A binder at this site has to cover a patch of strands, loops and helix where oily side chains lie among charged groups and exposed backbone. Burying the oily parts is generally favorable, but each polar group that loses its water needs a new partner. The target is a Paraburkholderia protein of the polyketide cyclase / dehydrase and lipid transport family, and the binder is a 118-residue nanobody. Every complex here is a computed model, and every outcome is a prediction drawn from it rather than a measurement.

Target sequence: MVSLYREVPLETDAASAWETLRDSRNLARVFAGVLTDVRVEGDLRTVTFANGSVIEERIVAVDDAHMRVAYAVRGPNFEQHAASMQIVDESGGRCRLVWISDFLPDDRRAMVEPLMDAGCAAAARNLGR

Starting nanobody: QVQLQESGGGLVQPGGSLRLSCIASGRTSSIYQMGWFRQVPGKERTFVSGILWYRDTPYYVNSVKGRFTISRDRAKNTVYLQMNSLKPEDTAVYYCAATDLPFGPLYWGQGTQVTVSS

The two are predicted to dock like this:
């Protein structure tokens, strides 16, 4: 069982960060340098990485009250996957991103963890400008 | 573990068409994605098009959208790249690639030359 947890300080206010994050069409901009494209069809988003890898994700919930998007990776690479990104308001016109990814089987950590770390760096650069 | 064999490259005039094929053999039951990369001498291989094996979801880089079509034949473990409206800038060695995991090791074919020249 793997549960990955990351926090990313953001140099923007929570409302602005959330308006960007809640719309999957913005993901390629938020994660520029990691993602090269995002395609949205209903509650399914397809993300393409610079190396040509493609992952499909189902949006499970967009929770405006808690500024949280929950999603799950589809397809045969996970027995189970659940993840969320949440904006947490902080004083001084700043916020942080809380990113959680829970999955089976455990050996998928080698794939997911470096992507999350790169994504954290990309989000810190691009989210909330 | 997975062996890939490309075919279909050649010389074609601008505006022409070619169809590339790639046959996968060996341990093909775990294939997650297959696709095509291309390489110009002195540069790194770049992604062109891919298809998710568990469903018919094709993907293309912007420079080939509307001109190239990727498809597959599951019974033959074969992926195709139909290349229409070819331009001189499409000239490259085209490599078939497969992986059983996103970001996992890529299995490569030998490459097939595509030359678009008058």
């Amino acid at each position: 069982m793997v549960s990955l947890y990351r926090e990313v300080p953001l140099e923007t206010d929570a409302a602005s960060a959330w308006e960007t994050l809640r719309d999957s069409r913005n993901l390629a901009r938020v994660f520029a340098g990691v993602l090269t494209d995002v395609r949205v069809e209903g509650d399914l988003r397809t993300v393409t990485f610079a190396n040509g890898s493609v992952i499909e994700e189902r949006i499970v919930a967009v929770d405006d009250a808690h500024m949280r998007v929950a999603y799950a990776v589809r397809g045969p690479n996970f027995e189970q996957h659940a993840a969320s990104m949440q904006i947490v308001d902080e004083s001084g016109g700043r916020c942080r991103l809380v990113w959680i990814s829970d999955f089976l089987p455990d050996d998928r950590r080698a794939m997911v963890e470096p992507l999350m770390d790169a994504g954290c760096a990309a989000a810190a650069r691009n989210l909330g400008r | 573990q997975v062996q890939l064999q490309e075919s279909g490259g050649g010389l074609v005039q601008p505006g022409g068409s070619l169809r590339l094929s790639c046959i996968a053999s060996g341990r093909t039951s775990s294939i997650y994605q297959m696709g095509w990369f291309r390489q110009v001498p002195g540069k790194e291989r770049t992604f062109v098009s891919g298809i998710l094996w568990y469903r018919d979801t094709p993907y293309y880089v912007n420079s080939v959208k509307g001109r190239f079509t990727i498809s597959r034949d599951r019974a033959k473990n074969t992926v195709y790249l139909q290349m229409n409206s070819l331009k001189p800038e499409d000239t490259a060695v085209y490599y078939c690639a497969a992986t059983d995991l996103p970001f996992g090791p890529l299995y490569w074919g030998q490459g097939t030359q595509v030359t678009v020249s008058s």

Numbering runs sequentially along each chain, without an antibody scheme. Initially, the binder's CDR1 loop hydrogen-bonds to the target backbone at G52 and V54, CDR2 gathers around target E56, and CDR3 reaches target F49, M111 and L115. Each design is made from, and compared with, the best one so far, called the template.

The first design carries P58I in CDR2, replacing a proline whose backbone hydrogen-bonds to target R39. It is a poorer predicted binder, and proline stays. The model cannot place this nanobody reliably, so there are no new contacts to read. Proline's ring restricts the backbone and may help hold it toward the arginine.

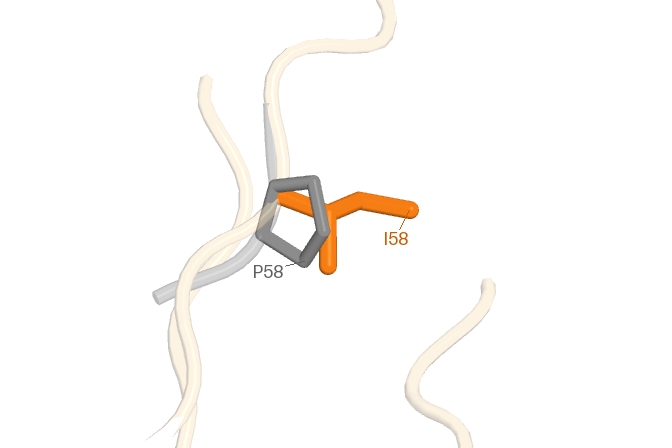
P58I, with the old side chain gray and the new one orange; target residues, blue in close-ups, are too distant to be drawn here. In every panel, a dashed line is a polar contact in that particular model; the description keeps to bonds found in a majority of the models.

Next door, Y59T replaces a tyrosine that rests against target V54. Predicted binding is much stronger, and this design becomes the template. Threonine rests against the same valine, so the contacts alone do not explain the gain. Perhaps a short, branched side chain supplies that packing without a bulky ring to accommodate.

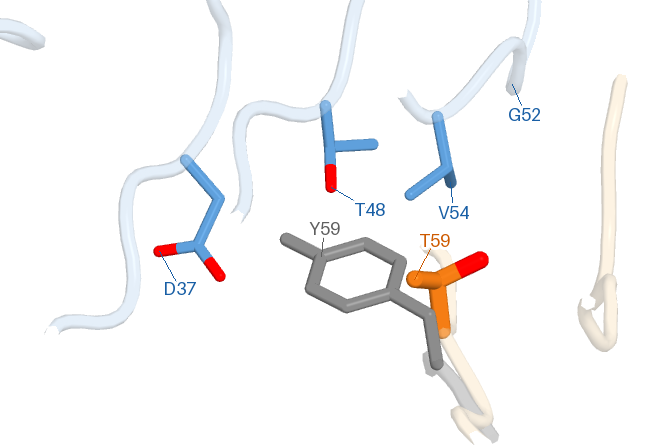
Y59T beside target D37, T48, G52 and V54.

In CDR1, Y32F removes the hydroxyl from a tyrosine that hydrogen-bonds to the backbone of target V54 and lies against target P76 and N77. The design is predicted to bind far more weakly and is set aside. No dependable pose emerges. Since the two side chains differ only by that hydroxyl, it probably helps anchor the loop to the target strand.

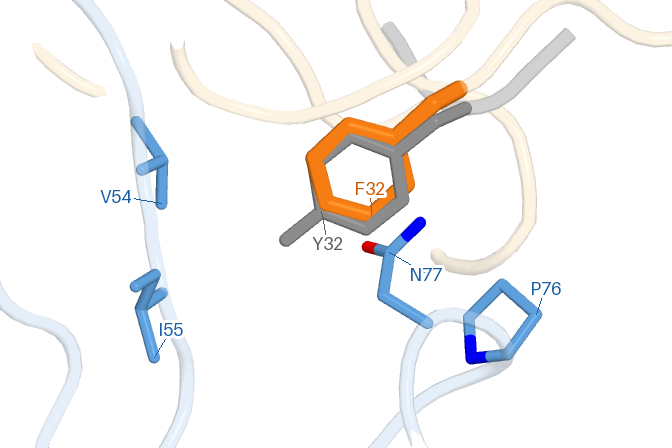
Y32F with target V54, I55, P76 and N77.

T57N changes a CDR2 threonine that touches target T46. The predicted effect is strongly positive, and the template now carries both T57N and Y59T. The asparagine hydrogen-bonds to target R39, T46 and E56. Elsewhere, binder Y54 gains packing against target E56, while the backbone of binder D100 loses its bond to target N77. An amide can both donate and accept hydrogen bonds, which likely suits a spot where positive, neutral and negative groups meet.

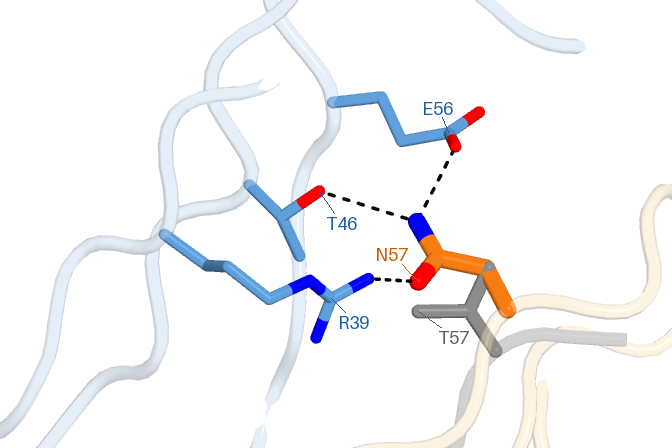
T57N among target R39, T46 and E56.

Binder Y54 hydrogen-bonds to target E56 and lies across E56, G75 and P76. With Y54Q, predicted binding is much weaker, so the tyrosine remains. Glutamine finds no lasting contact with the target, although binder T59 picks up a hydrogen bond to target T48. Being polar is apparently insufficient here without the ring's reach and flat surface.

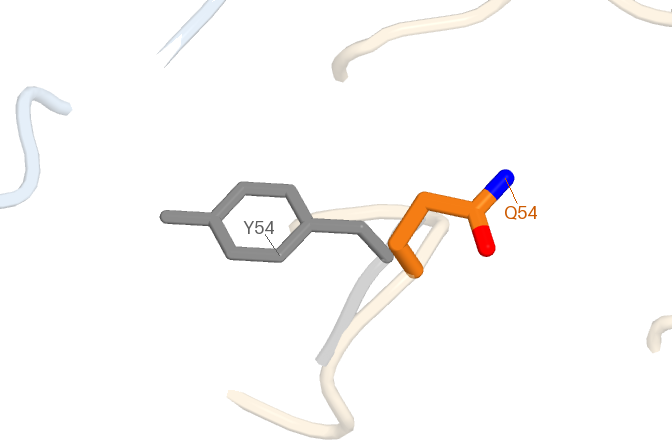
Y54Q, with the old binder laid onto the new pose and no target residue near enough to draw.

The next design combines Y32D with R55E. Binder Y32 makes the backbone bond to target V54, while binder R55 forms a salt bridge with target E56 but sits near the like charge of target R74. The pair gives a far poorer predicted binder, and neither substitution is kept. Binder D32 bonds to target N77 instead of V54, and binder E55 pairs with R74 while facing the negative E56. Binder Y54 also loses its hold on E56, and binder Q33 its bond to the backbone of target G52. The charge reversal seems to trade one repulsion for another, but its cost cannot be separated from that of Y32D.

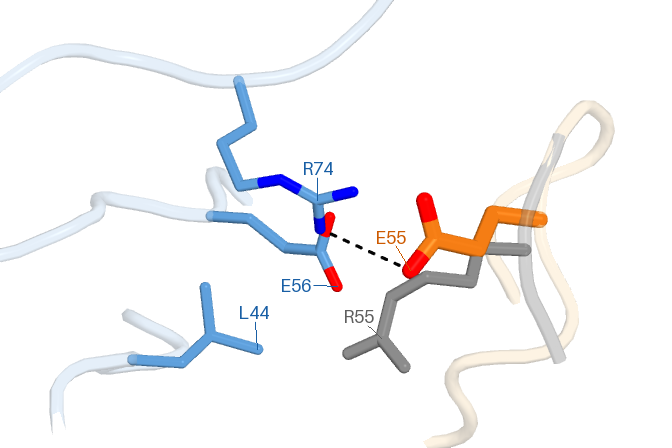
R55E near target L44, E56 and R74.

N57I puts a hydrocarbon side chain in place of the asparagine bonded to target R39, T46 and E56. The predicted effect is strongly negative, leaving the template unchanged. Isoleucine touches T46 and E56 without hydrogen-bonding to them. Binder L52 and Y54 lose their packing against E56, and binder P58 loses its bond to R39. New contacts appear elsewhere, including a salt bridge from binder R55 to target E41, but they probably cannot repay the cost of covering polar groups without offering them partners.

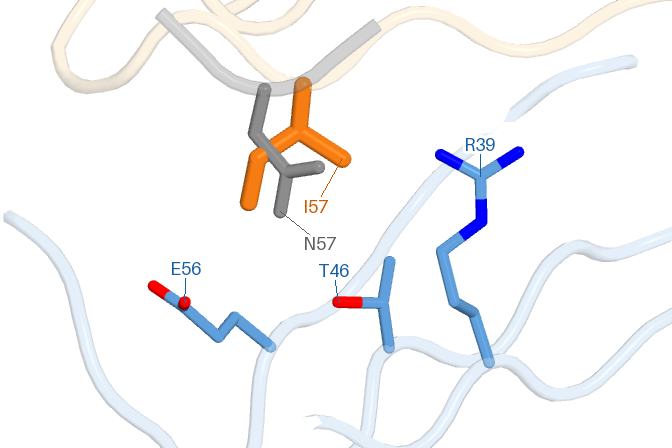
N57I with target R39, T46 and E56.

In CDR3, L101T shortens a leucine that leans on target N77. Predicted binding is essentially unchanged, and the template keeps its leucine. Threonine only grazes N77, suggesting that the original packing contributes little.

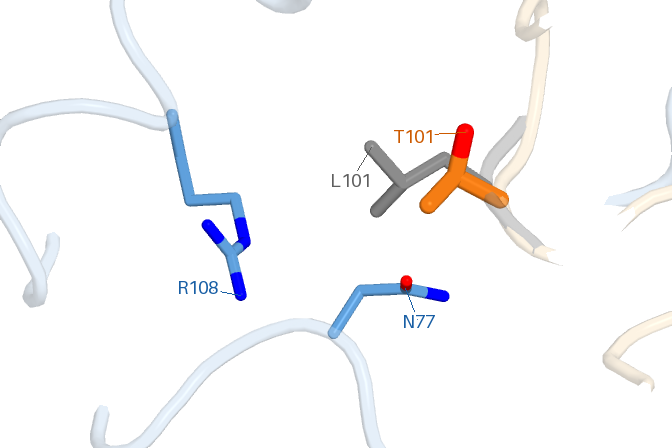
L101T near target N77 and R108.

Another design changes that same leucine through L101R and adds T99L, at a CDR3 position with no consistent target contact. It is predicted to bind more tightly, and both substitutions enter the template. Binder L99 now packs against target S53, whereas binder R101 only brushes target N77 and binder Y32 no longer rests on it. The added leucine surface is a plausible source of the gain, but neither substitution is tested alone, so neither can take the credit.

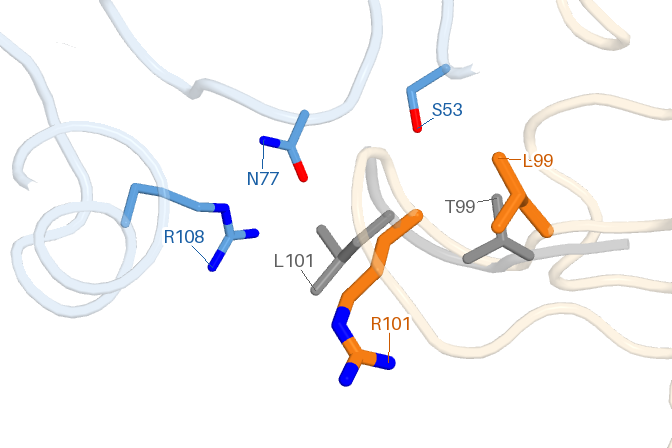
T99L and L101R with target S53, N77 and R108.

Y32F and Y54N together alter the tyrosine that contacts target V54 and P76 and the one that contacts target E56, G75 and P76. Predicted binding is far weaker, and both tyrosines stay. The complex is too uncertain for its contacts to be interpreted. The result agrees with the earlier losses at these positions, though it does not reveal what Y54N does alone.

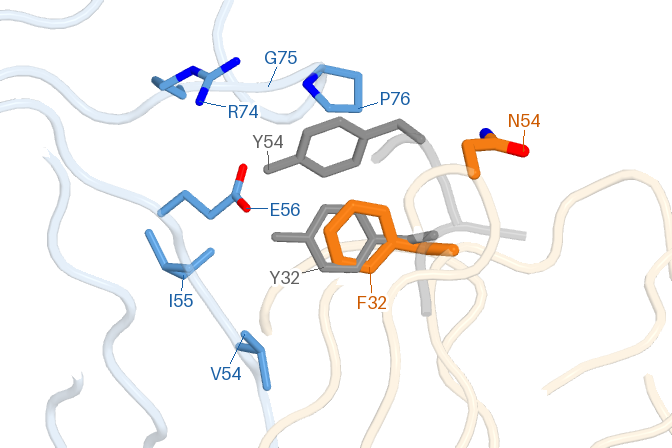
Y32F and Y54N alongside target V54, I55, E56, R74, G75 and P76.

R55Y removes the binder charge that pairs with target E56 and lies near target R74. This is a much poorer predicted binder, so arginine is retained. The tyrosine settles against target R74 and G75 and hydrogen-bonds to the G75 backbone. However, the salt bridge disappears, as do binder Y54's hydrogen bond to E56, binder L52's packing on E56 and binder Y32's packing on target P76. Keeping E56 engaged appears to matter more than relieving the repulsion from R74.

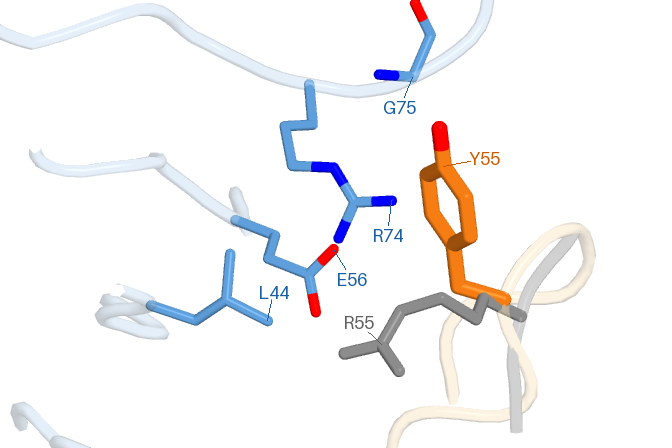
R55Y beside target L44, E56, R74 and G75.

Y32H offers a smaller, polar ring in place of the tyrosine that bonds to the backbone of target V54 and touches target P76. The predicted effect is negative, and the substitution is dropped. Histidine preserves the backbone bond and adds one to target N77, but lacks the P76 packing. Binder F103 also exchanges contact with target N51 for I55. The loss is milder than with phenylalanine on an earlier template, which fits the idea that the backbone bond matters most and ring packing adds to it.

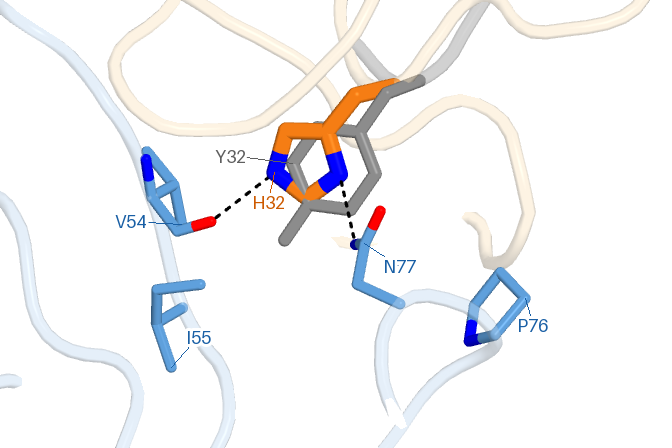
Y32H with target V54, I55, P76 and N77.

Back in CDR2, T59N replaces the threonine lying against target V54. The design is predicted to bind more weakly, so threonine stays. Asparagine hydrogen-bonds to target T48 but gives up the valine contact. A new hydrogen bond must compete with water and need not be a net gain. Taken with the tyrosine result, this suggests a preference for compact packing here.

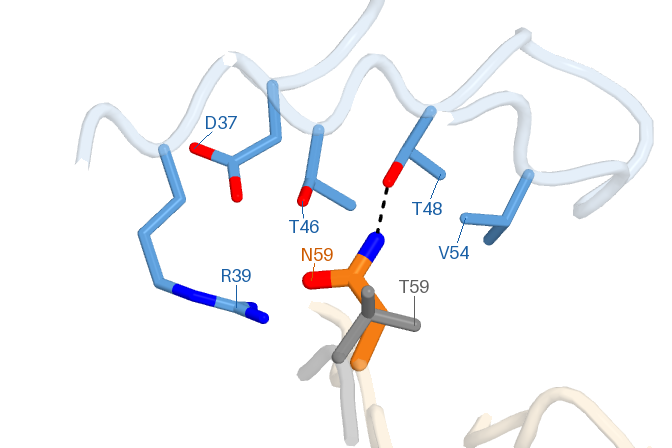
T59N near target D37, R39, T46, T48 and V54.

Y32T keeps a hydroxyl but removes the ring from the residue that meets target V54 and P76. The result is a far poorer predicted binder, and the template holds. Threonine makes only glancing contact with target N77, and binder Y54 loses its packing against target E56. A hydroxyl on so short a side chain presumably cannot reach the V54 backbone.

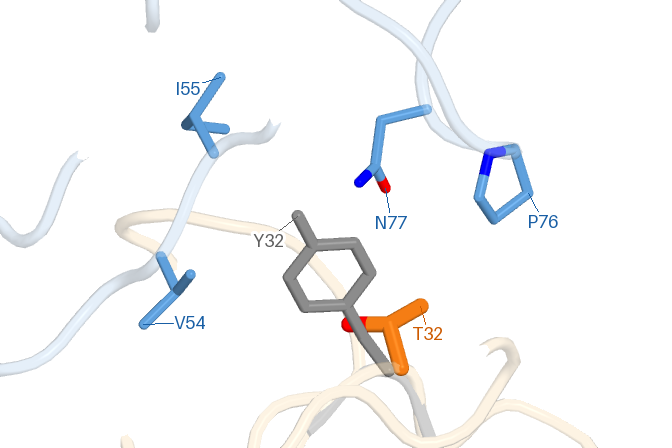
Y32T beside target V54, I55, P76 and N77.

Y54F strips the hydroxyl from the tyrosine bonded to target E56, and P58R in the same design replaces the proline whose backbone bonds to target R39. Predicted binding is much weaker, and neither is carried forward. Phenylalanine still covers target G75 and P76 but loses contact with E56, while arginine preserves the backbone bond. The missing hydroxyl, a looser backbone or a new positive charge near R39 could each contribute, and this design cannot distinguish them.

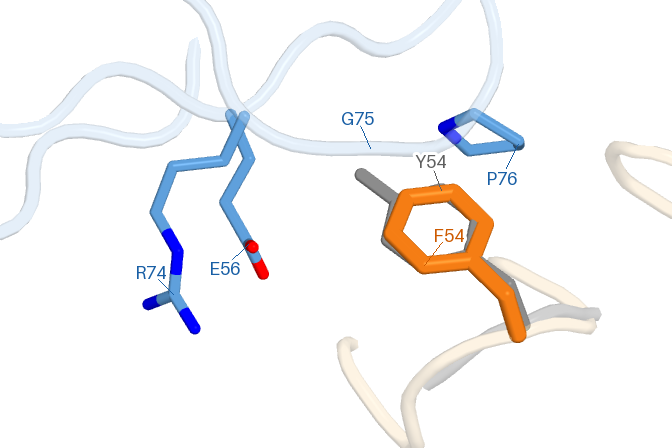
Y54F with target E56, R74, G75 and P76.

The best design overall carries T57N, Y59T, T99L and L101R. It is predicted to bind far more tightly than the starting nanobody, and its interface is modeled with confidence.

Final sequence: QVQLQESGGGLVQPGGSLRLSCIASGRTSSIYQMGWFRQVPGKERTFVSGILWYRDNPTYVNSVKGRFTISRDRAKNTVYLQMNSLKPEDTAVYYCAALDRPFGPLYWGQGTQVTVSS

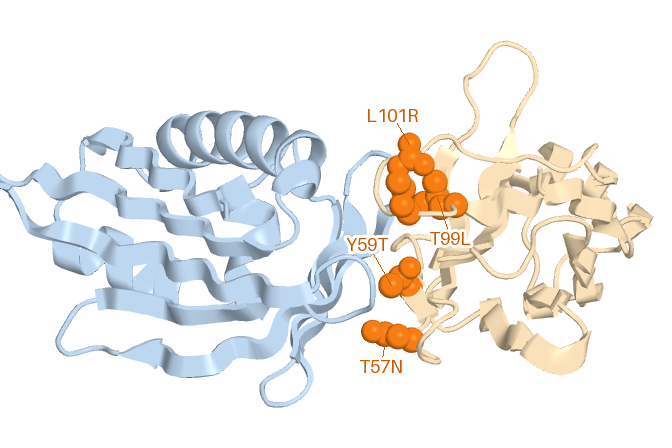
The whole final complex, with the target pale blue, the binder pale orange and the side chains that differ from the start as orange spheres.

The predictions favor a binder that surrounds target E56 with polar partners: tyrosine at binder position 54, arginine at 55 and asparagine at 57, whose amide also reaches target R39 and T46. They favor tyrosine at binder position 32, joining Q33 in bonding to the target's backbone, along with proline at 58 and a compact threonine at 59 against target V54. In CDR3, leucine at 99 and arginine at 101 are favored as a pair. Binder P102 and F103 cover the hydrophobic patch of target F49, I55, M111 and L115, and framework K65 pairs with target D37, although no substitution tests these contacts.

The predictions argue against replacing either key tyrosine, making position 57 hydrophobic, or giving up the positive charge at 55 to accommodate target R74. Several poorer designs gain new hydrogen bonds, so each new contact should be weighed against those it displaces, above all at target E56 and V54.